# Designing a nanobody against a Xanthomonas TAL effector repeat-containing protein

The target is a TAL effector repeat-containing protein from Xanthomonas, possibly one domain of it: GKQWSGARALEALLTKAGELRGPPLQLDTGQLLKIAKRGGVTAVEAVHASRNALTGDPLNLTPAQVVAIASNNGGKQALETVQRLLPVLCQAHGLPPAQVVAIASH

The starting nanobody binder, numbered sequentially along its chain: EVQLVESGGGLVQPGRSLTLSCAASGFTFSDDVSGWYRQAPGKQRELVAAIIGDFKFYADSVKGRFTISRDNAKNSIYLQMNSLRPEDTALYYCARSGREGYRGIIVWGQGTQVTVSS

Modelled complex:
Amino acid sequence: GKQWSGARALEALLTKAGELRGPPLQLDTGQLLKIAKRGGVTAVEAVHASRNALTGDPLNLTPAQVVAIASNNGGKQALETVQRLLPVLCQAHGLPPAQVVAIASH
Amino acid sequence: EVQLVESGGGLVQPGRSLTLSCAASGFTFSDDVSGWYRQAPGKQRELVAAIIGDFKFYADSVKGRFTISRDNAKNSIYLQMNSLRPEDTALYYCARSGREGYRGIIVWGQGTQVTVSS
């Protein structure tokens, strides 16, 4: 599909980059561009809005994992799915968190 | 205190060129996410050009006529505007991002007016 909308994604980066470059994610320029180009405006906004929840308890995702999930067509939806299902799959069903993240990053 | 200072606007005839400059003072921005916006009376602000790392973006309305560039040694970004048209008339704003901390939000200039008389 047409998930990339260049102007809108870059506009979101301009307004969010300062916070995304800081804690907790501390993203570099290449990571910011990757999210915007592959995940589009919706992924940039979702990463920003959920940055504390994604990296804090109970999810404890690394910045690299967040970028990997977000930098795909449908990255917003993938981030939301991880937030909802990771505790259940890992705690209730014994799946390693890294496997759940790898699946979500497709 | 961090400030962005735009310059280079003015009144020009159609077909002419202008170079806009945006210099940061009070803090050095290197490898930032930066861009130029414009807003004409009665219209929404629009992103005209952006630069992130080596990647450059241009709105369709200005492709081939405008060029964005960065000079880190001068802590500045530029917008070269060629073949100006009356519809390019607007207040042009520089926007530059900083790192979180004391400069973790986007910084805006006050704008420089570009008027292309017809």

All structures and binding outcomes described here are computed predictions, not measurements.

1. What happens when the binder changes Ile52 to Leu in CDR2 and Arg99 to Ala in CDR3? Computed binding goes down, so the starting design remains the reference, the design that each round builds on. Ile52 rests against target Thr29 and Leu33, while Arg99 grazes target Gly18. The variant cannot be placed reliably, and neither substitution can be blamed alone.

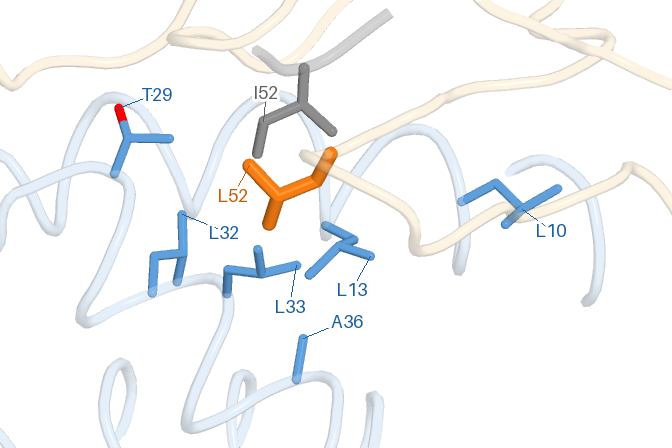
Ile52 to Leu near target Thr29, Leu32 and Leu33, with the old side chain gray, the new one orange and target residues blue. Here and below, any dashes link polar atoms that lie close in one sampled model; a bond that most other predictions lack is treated as absent in the text.

2. How does the binder fare with Phe55 to Tyr in CDR2 and Arg99 to Lys? Predicted binding is essentially unchanged, and the reference stays. Tyr55 keeps the ring's contacts with target Leu10 and Leu33 and adds Lys37, while Lys99 skims target Gly18 as arginine does. Binder Leu47 loses target Ala7, which may offset the added contact.

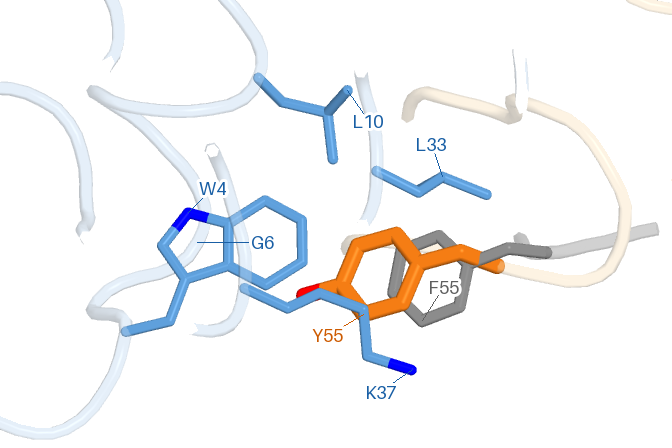
Phe55 to Tyr beside target Leu10, Leu33 and Lys37.

3. What follows from changing Ile106 to Trp in CDR3? The substitution is expected to reduce affinity greatly. Ile106 lies against Leu14 and Thr15 on a target helix. Tryptophan yields no dependable bound model, perhaps because its double ring is too large for that space.

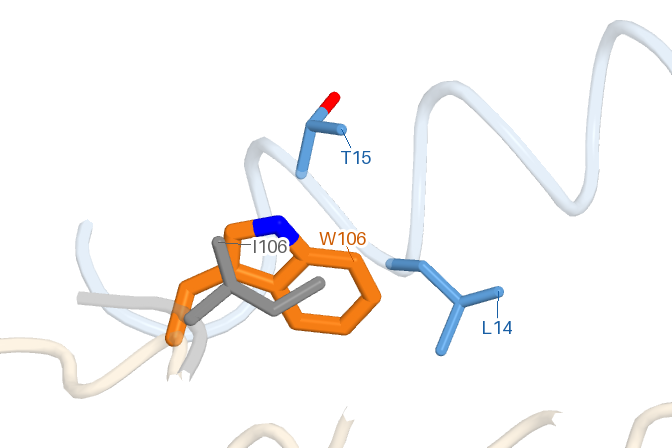
Ile106 to Trp, overlaid on the reference pose, with target Leu14 and Thr15.

4. What is the effect of Gly98 to Pro with Arg103 to Leu, both in CDR3? The pair underperforms in silico. Gly98 just reaches target Gly18, and Arg103 has no lasting target contact. The variant's placement is uncertain, so contacts explain little, though proline may restrict the loop's shape.

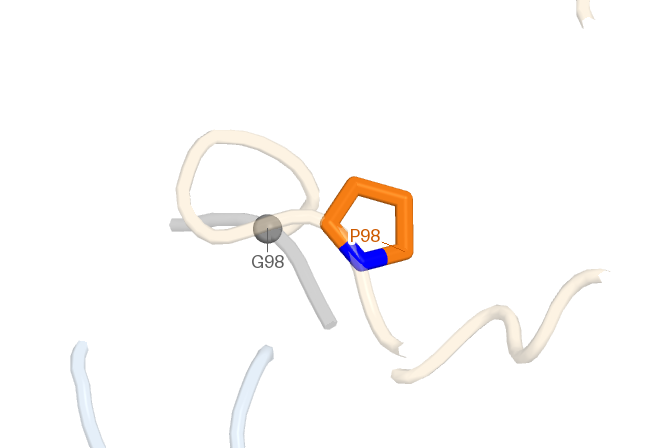
Gly98 to Pro, with no target residue near enough to draw.

5. How do Gly98 to Tyr and Gly104 to Lys in CDR3 compare with the reference? They come out far behind in the prediction. The glycines lightly touch target Gly18 and Glu19, respectively, and no clear binding position emerges once both are replaced. Two large side chains may crowd the loop.

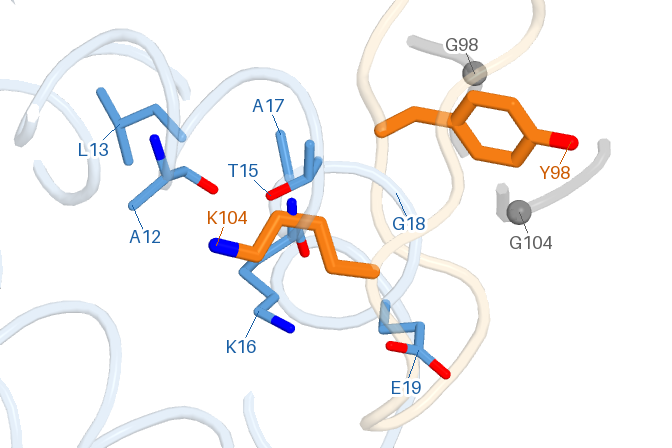
Gly98 to Tyr and Gly104 to Lys, overlaid on the reference pose, near target Thr15, Gly18 and Glu19.

6. What about Gly35 to Tyr in CDR1 with Ile105 to Phe in CDR3? Computed binding goes down sharply. Gly35 brushes target Leu14, while Ile105 makes no consistent target contact. A ring at position 35 might obstruct the target helix, but the variant has no trustworthy placement to confirm this.

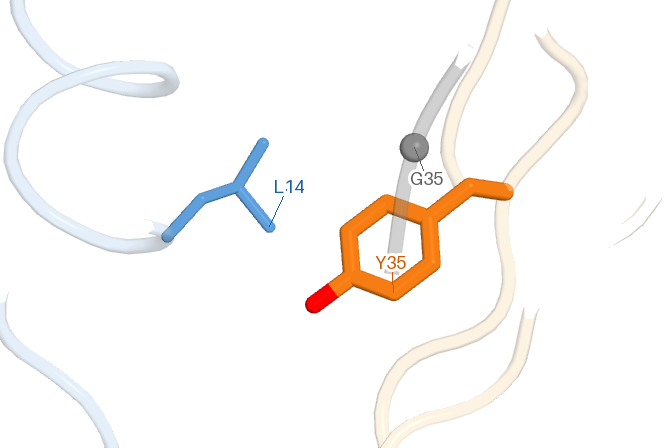
Gly35 to Tyr beside target Leu14.

7. What does binder Gly98 to Ser do by itself? It is expected to hurt. Glycine has only a glancing contact with target Gly18, and serine's contacts cannot be assigned. Since even a small side chain is costly, the loop may rely on glycine's backbone freedom here.

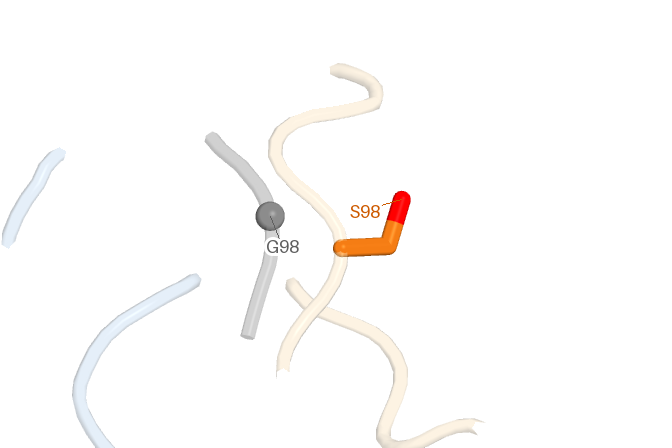
Gly98 to Ser, with no target residue within drawing range.

8. How does the binder respond to changing Ile106 to Leu? It outperforms in silico and becomes the reference. Leu106 still meets target Leu14 and Thr15. Elsewhere, binder Arg99 gains contact with target Arg21 and binder Tyr102 with target Pro23, while binder Asp31 loses a backbone hydrogen bond to target Thr29. Leucine matches isoleucine in size but branches farther from the backbone, which may let CDR3 settle more closely.

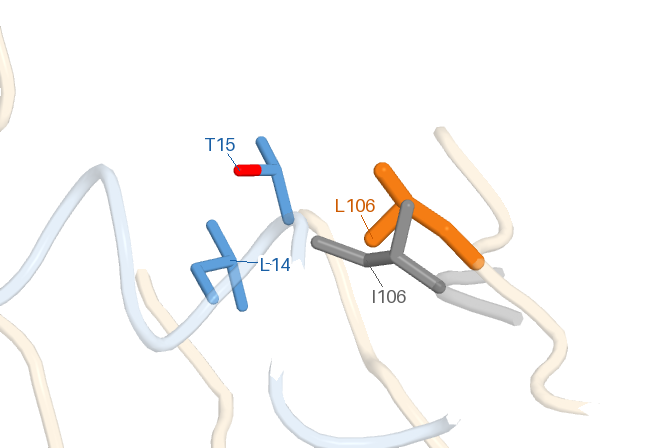
Ile106 to Leu beside target Leu14 and Thr15.

9. What comes of Gly53 to Gln in CDR2 with Arg99 to Ser? The pair is expected to hurt badly relative to the new reference. Gly53 grazes target Thr29, and Arg99 now lies along target Arg21 and Gly22. Serine may be too short, or glutamine too bulky, but the bound arrangement is too uncertain to tell.

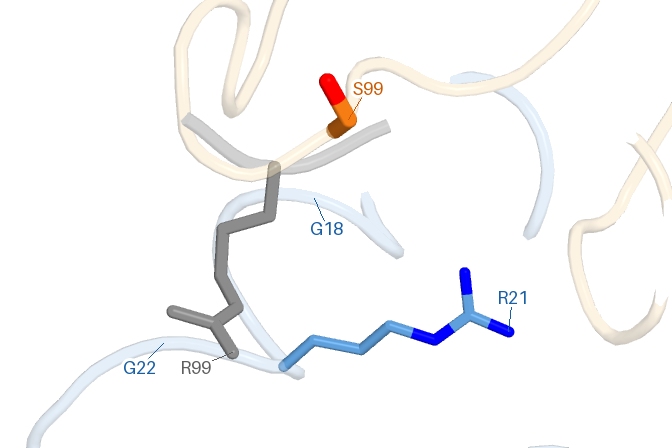
Arg99 to Ser near target Gly18, Arg21 and Gly22.

10. Where does binder Gly104 to Ala, alone, leave the design? Far behind in the prediction. Gly104 skims target Gly18 and Glu19, and the alanine variant finds no convincing position on the target. In this version of the loop, even an added methyl group seems hard to accommodate.

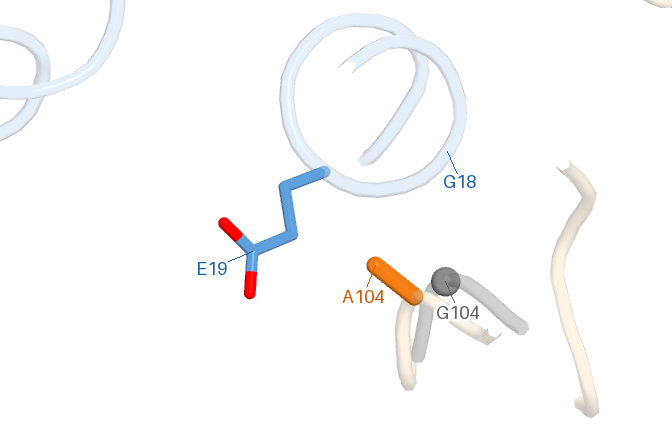
Gly104 to Ala beside target Gly18 and Glu19.

11. What results from Asp32 to Thr in CDR1 with Gly98 to Pro? Together they are expected to reduce affinity greatly. Asp32 forms a salt bridge with target Arg21, which neutral threonine cannot make, and proline stiffens the loop near target Gly18. Either could contribute, and the new contacts are unresolved.

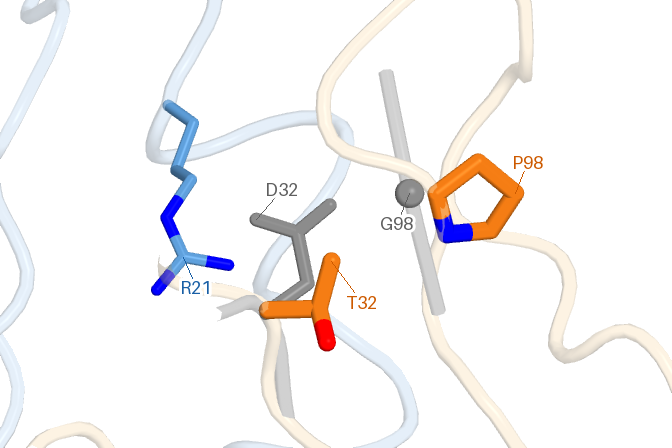
Asp32 to Thr and Gly98 to Pro, with target Arg21.

12. How does the binder do with Gly35 to Asp and Gly104 to Leu? It underperforms by a wide margin in silico. Gly35 lightly touches target Leu14, as Gly104 does target Gly18 and Glu19. No reliable complex emerges, possibly because of a charge beside the target's nonpolar leucine or added bulk in CDR3.

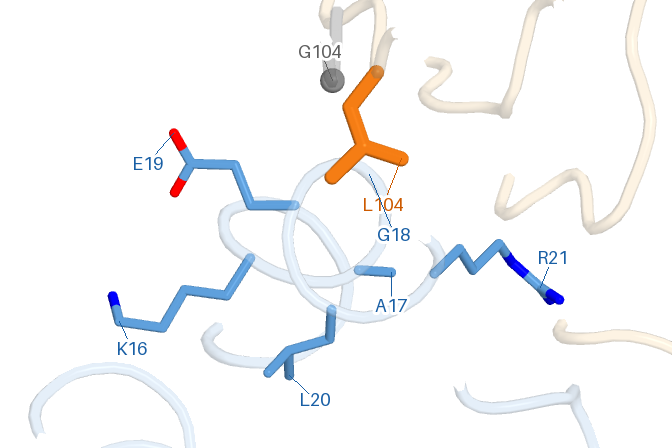
Gly104 to Leu, overlaid on the reference pose, near target Gly18, Glu19 and Arg21.

13. What if the binder takes Gly35 to Ala and Gly53 to Arg? Computed binding goes down steeply. These glycines only just reach target Leu14 and Thr29, respectively. Either site may have little room for a side chain, although the variant cannot be positioned well enough to show it.

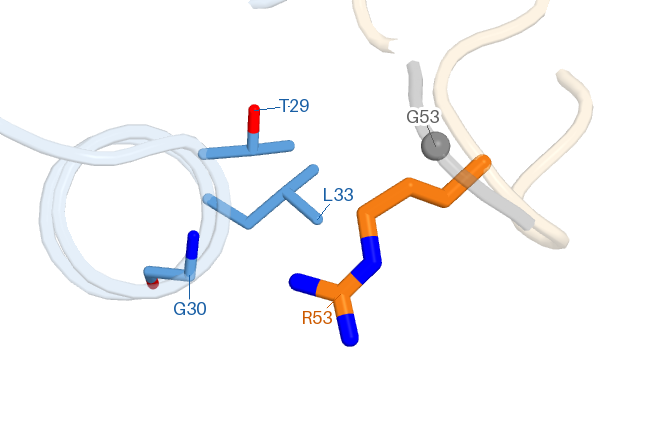
Gly53 to Arg near target Thr29, Gly30 and Leu33.

14. What does Lys56 to Thr in CDR2 do? It comes out far behind in the prediction. Lys56 has no regular partner on the target. Thr56 makes backbone-to-backbone hydrogen bonds with target Lys2 and Trp4, and also hydrogen bonds to the Lys2 backbone through its side chain. These added contacts do not explain the loss.

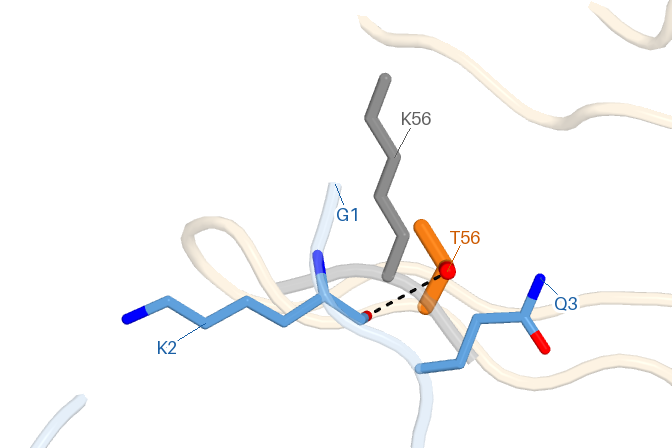
Lys56 to Thr near target Gly1, Lys2 and Gln3.

15. How does Asp32 to Thr fare alongside Phe57 to Tyr in the binder's CDR2? The combination is expected to reduce affinity. Tyr57 keeps the ring's contacts with target Gly6, Ala7 and Leu10, but Thr32 trades the salt bridge to target Arg21 for a faint touch. Binder Arg99 and Tyr102 also lose target Arg21 and Pro23, respectively. The missing charge is a plausible cause, though it is not isolated.

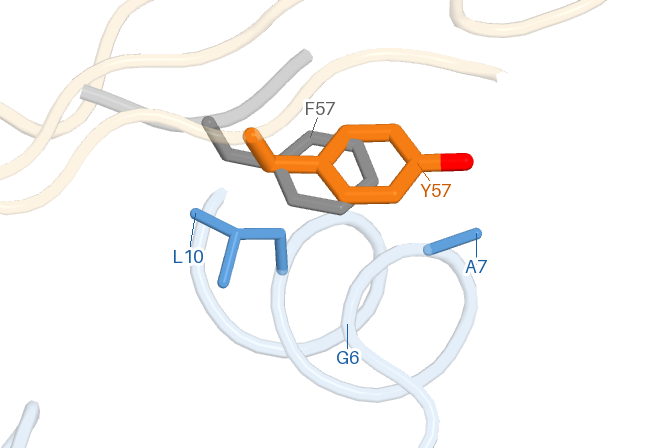
Phe57 to Tyr beside target Gly6, Ala7 and Leu10.

16. What happens with binder Phe57 to Met and Gly104 to Thr? The design underperforms heavily in silico. Phe57 covers target Gly6, Ala7 and Leu10 with a flat ring that methionine lacks, and threonine adds a branched side chain near target Gly18 and Glu19. Either could matter, and no dependable bound model is available.

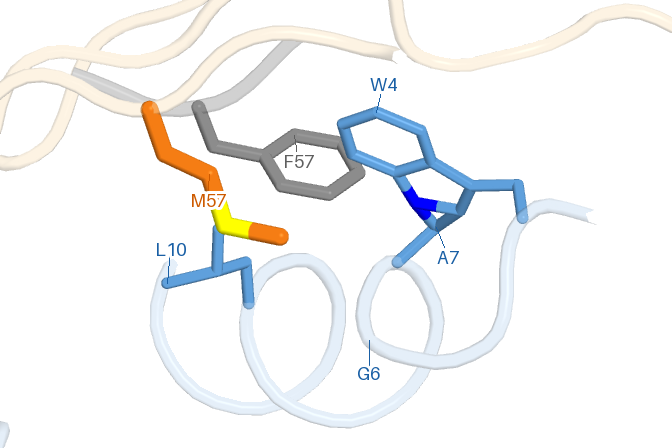
Phe57 to Met near target Trp4, Gly6, Ala7 and Leu10.

17. What is the effect of Tyr102 to Val in CDR3? Computed binding goes down. Valine rests on target Pro23 just as tyrosine does, so the contacts do not account for the difference. Branching close to the backbone may suit the loop less well.

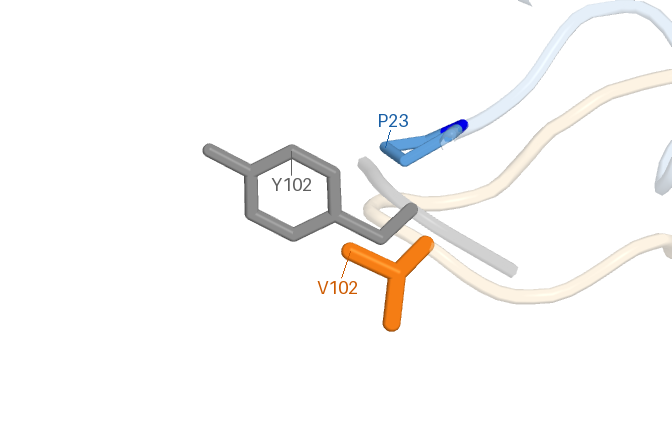
Tyr102 to Val beside target Pro23.

18. How do binder Phe55 to Arg and Gly104 to Ala fare together? They are expected to hurt severely. In the reference, Phe55 sits against target Leu10, Leu33 and Lys37, an unlikely setting for another positive charge. However, the variant's placement is unclear, and Ala104 alone is already very costly in round 10, so arginine's share is unknown.

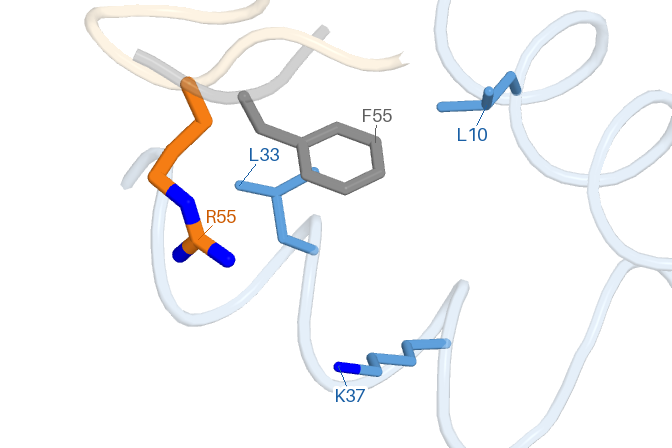
Phe55 to Arg near target Leu10, Leu33 and Lys37.

19. What follows from binder Tyr102 to Gly with Gly104 to Ala? The pair is expected to enhance affinity, and both substitutions are kept. Gly102 gives up target Pro23, but Ala104 now nestles against target Gly18 and Glu19, and binder Arg99 gains a hydrogen bond to the Gly18 backbone. Only Gly102 separates this design from that of round 10, suggesting that its flexibility lets the loop accommodate alanine. Gly102 alone is untested.

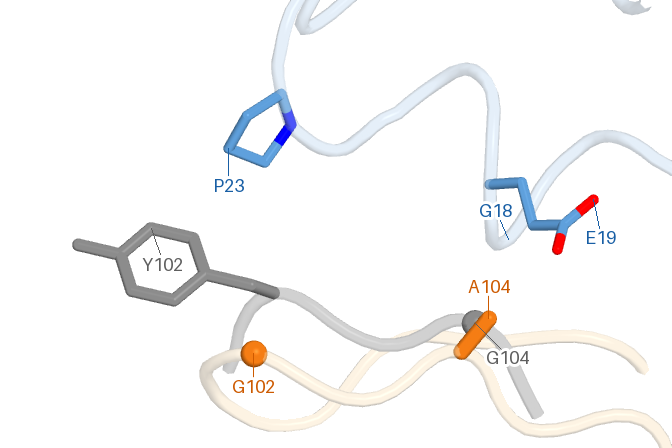
Tyr102 to Gly and Gly104 to Ala, with target Gly18, Glu19 and Pro23.

The best design overall carries Tyr102 to Gly, Gly104 to Ala and Ile106 to Leu. It comes out far ahead of the start in the prediction, with moderate confidence in its modelled interface.

Its sequence is: EVQLVESGGGLVQPGRSLTLSCAASGFTFSDDVSGWYRQAPGKQRELVAAIIGDFKFYADSVKGRFTISRDNAKNSIYLQMNSLRPEDTALYYCARSGREGGRAILVWGQGTQVTVSS

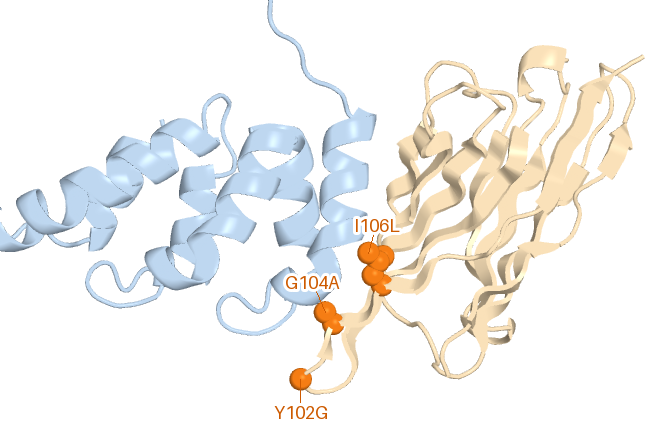
The whole final complex, with the target pale blue, the binder pale orange and side chains that differ from the start as orange spheres.

Against this target, the predictions favor a largely nonpolar binder surface over the helices. Binder Phe57 covers target Gly6, Ala7 and Leu10, Phe55 meets target Leu10, Leu33 and Lys37, and Ile52 meets target Thr29, Leu32 and Leu33. Tyrosine also appears acceptable at position 55. Binder Val33, Leu47, Ala50 and Ala95 fill in around target Leu10 and Leu14.

Polar contacts complete the modelled interface. Target Glu11 forms a salt bridge with binder Arg45 and lies against binder Tyr37, while binder Asp31 hydrogen bonds to target Arg21 and Thr29. An acid at binder position 32 and a long basic side chain at 99 seem worth keeping, though that evidence comes from paired substitutions.

In CDR3, the predictions favor leucine at 106, glycine at 98, and alanine at 104 when glycine occupies 102. They disfavor binder Trp106, Val102, Thr56 and Ala104 with Tyr102 retained. Designs with larger residues at 104, or replacements for Gly35 or Gly53, also fall far behind, always alongside another substitution. Overall, the predictions favor nonpolar cover for the target's leucines, small residues where the chains approach closely, and enough flexibility for CDR3 to settle against target Gly18 and Glu19.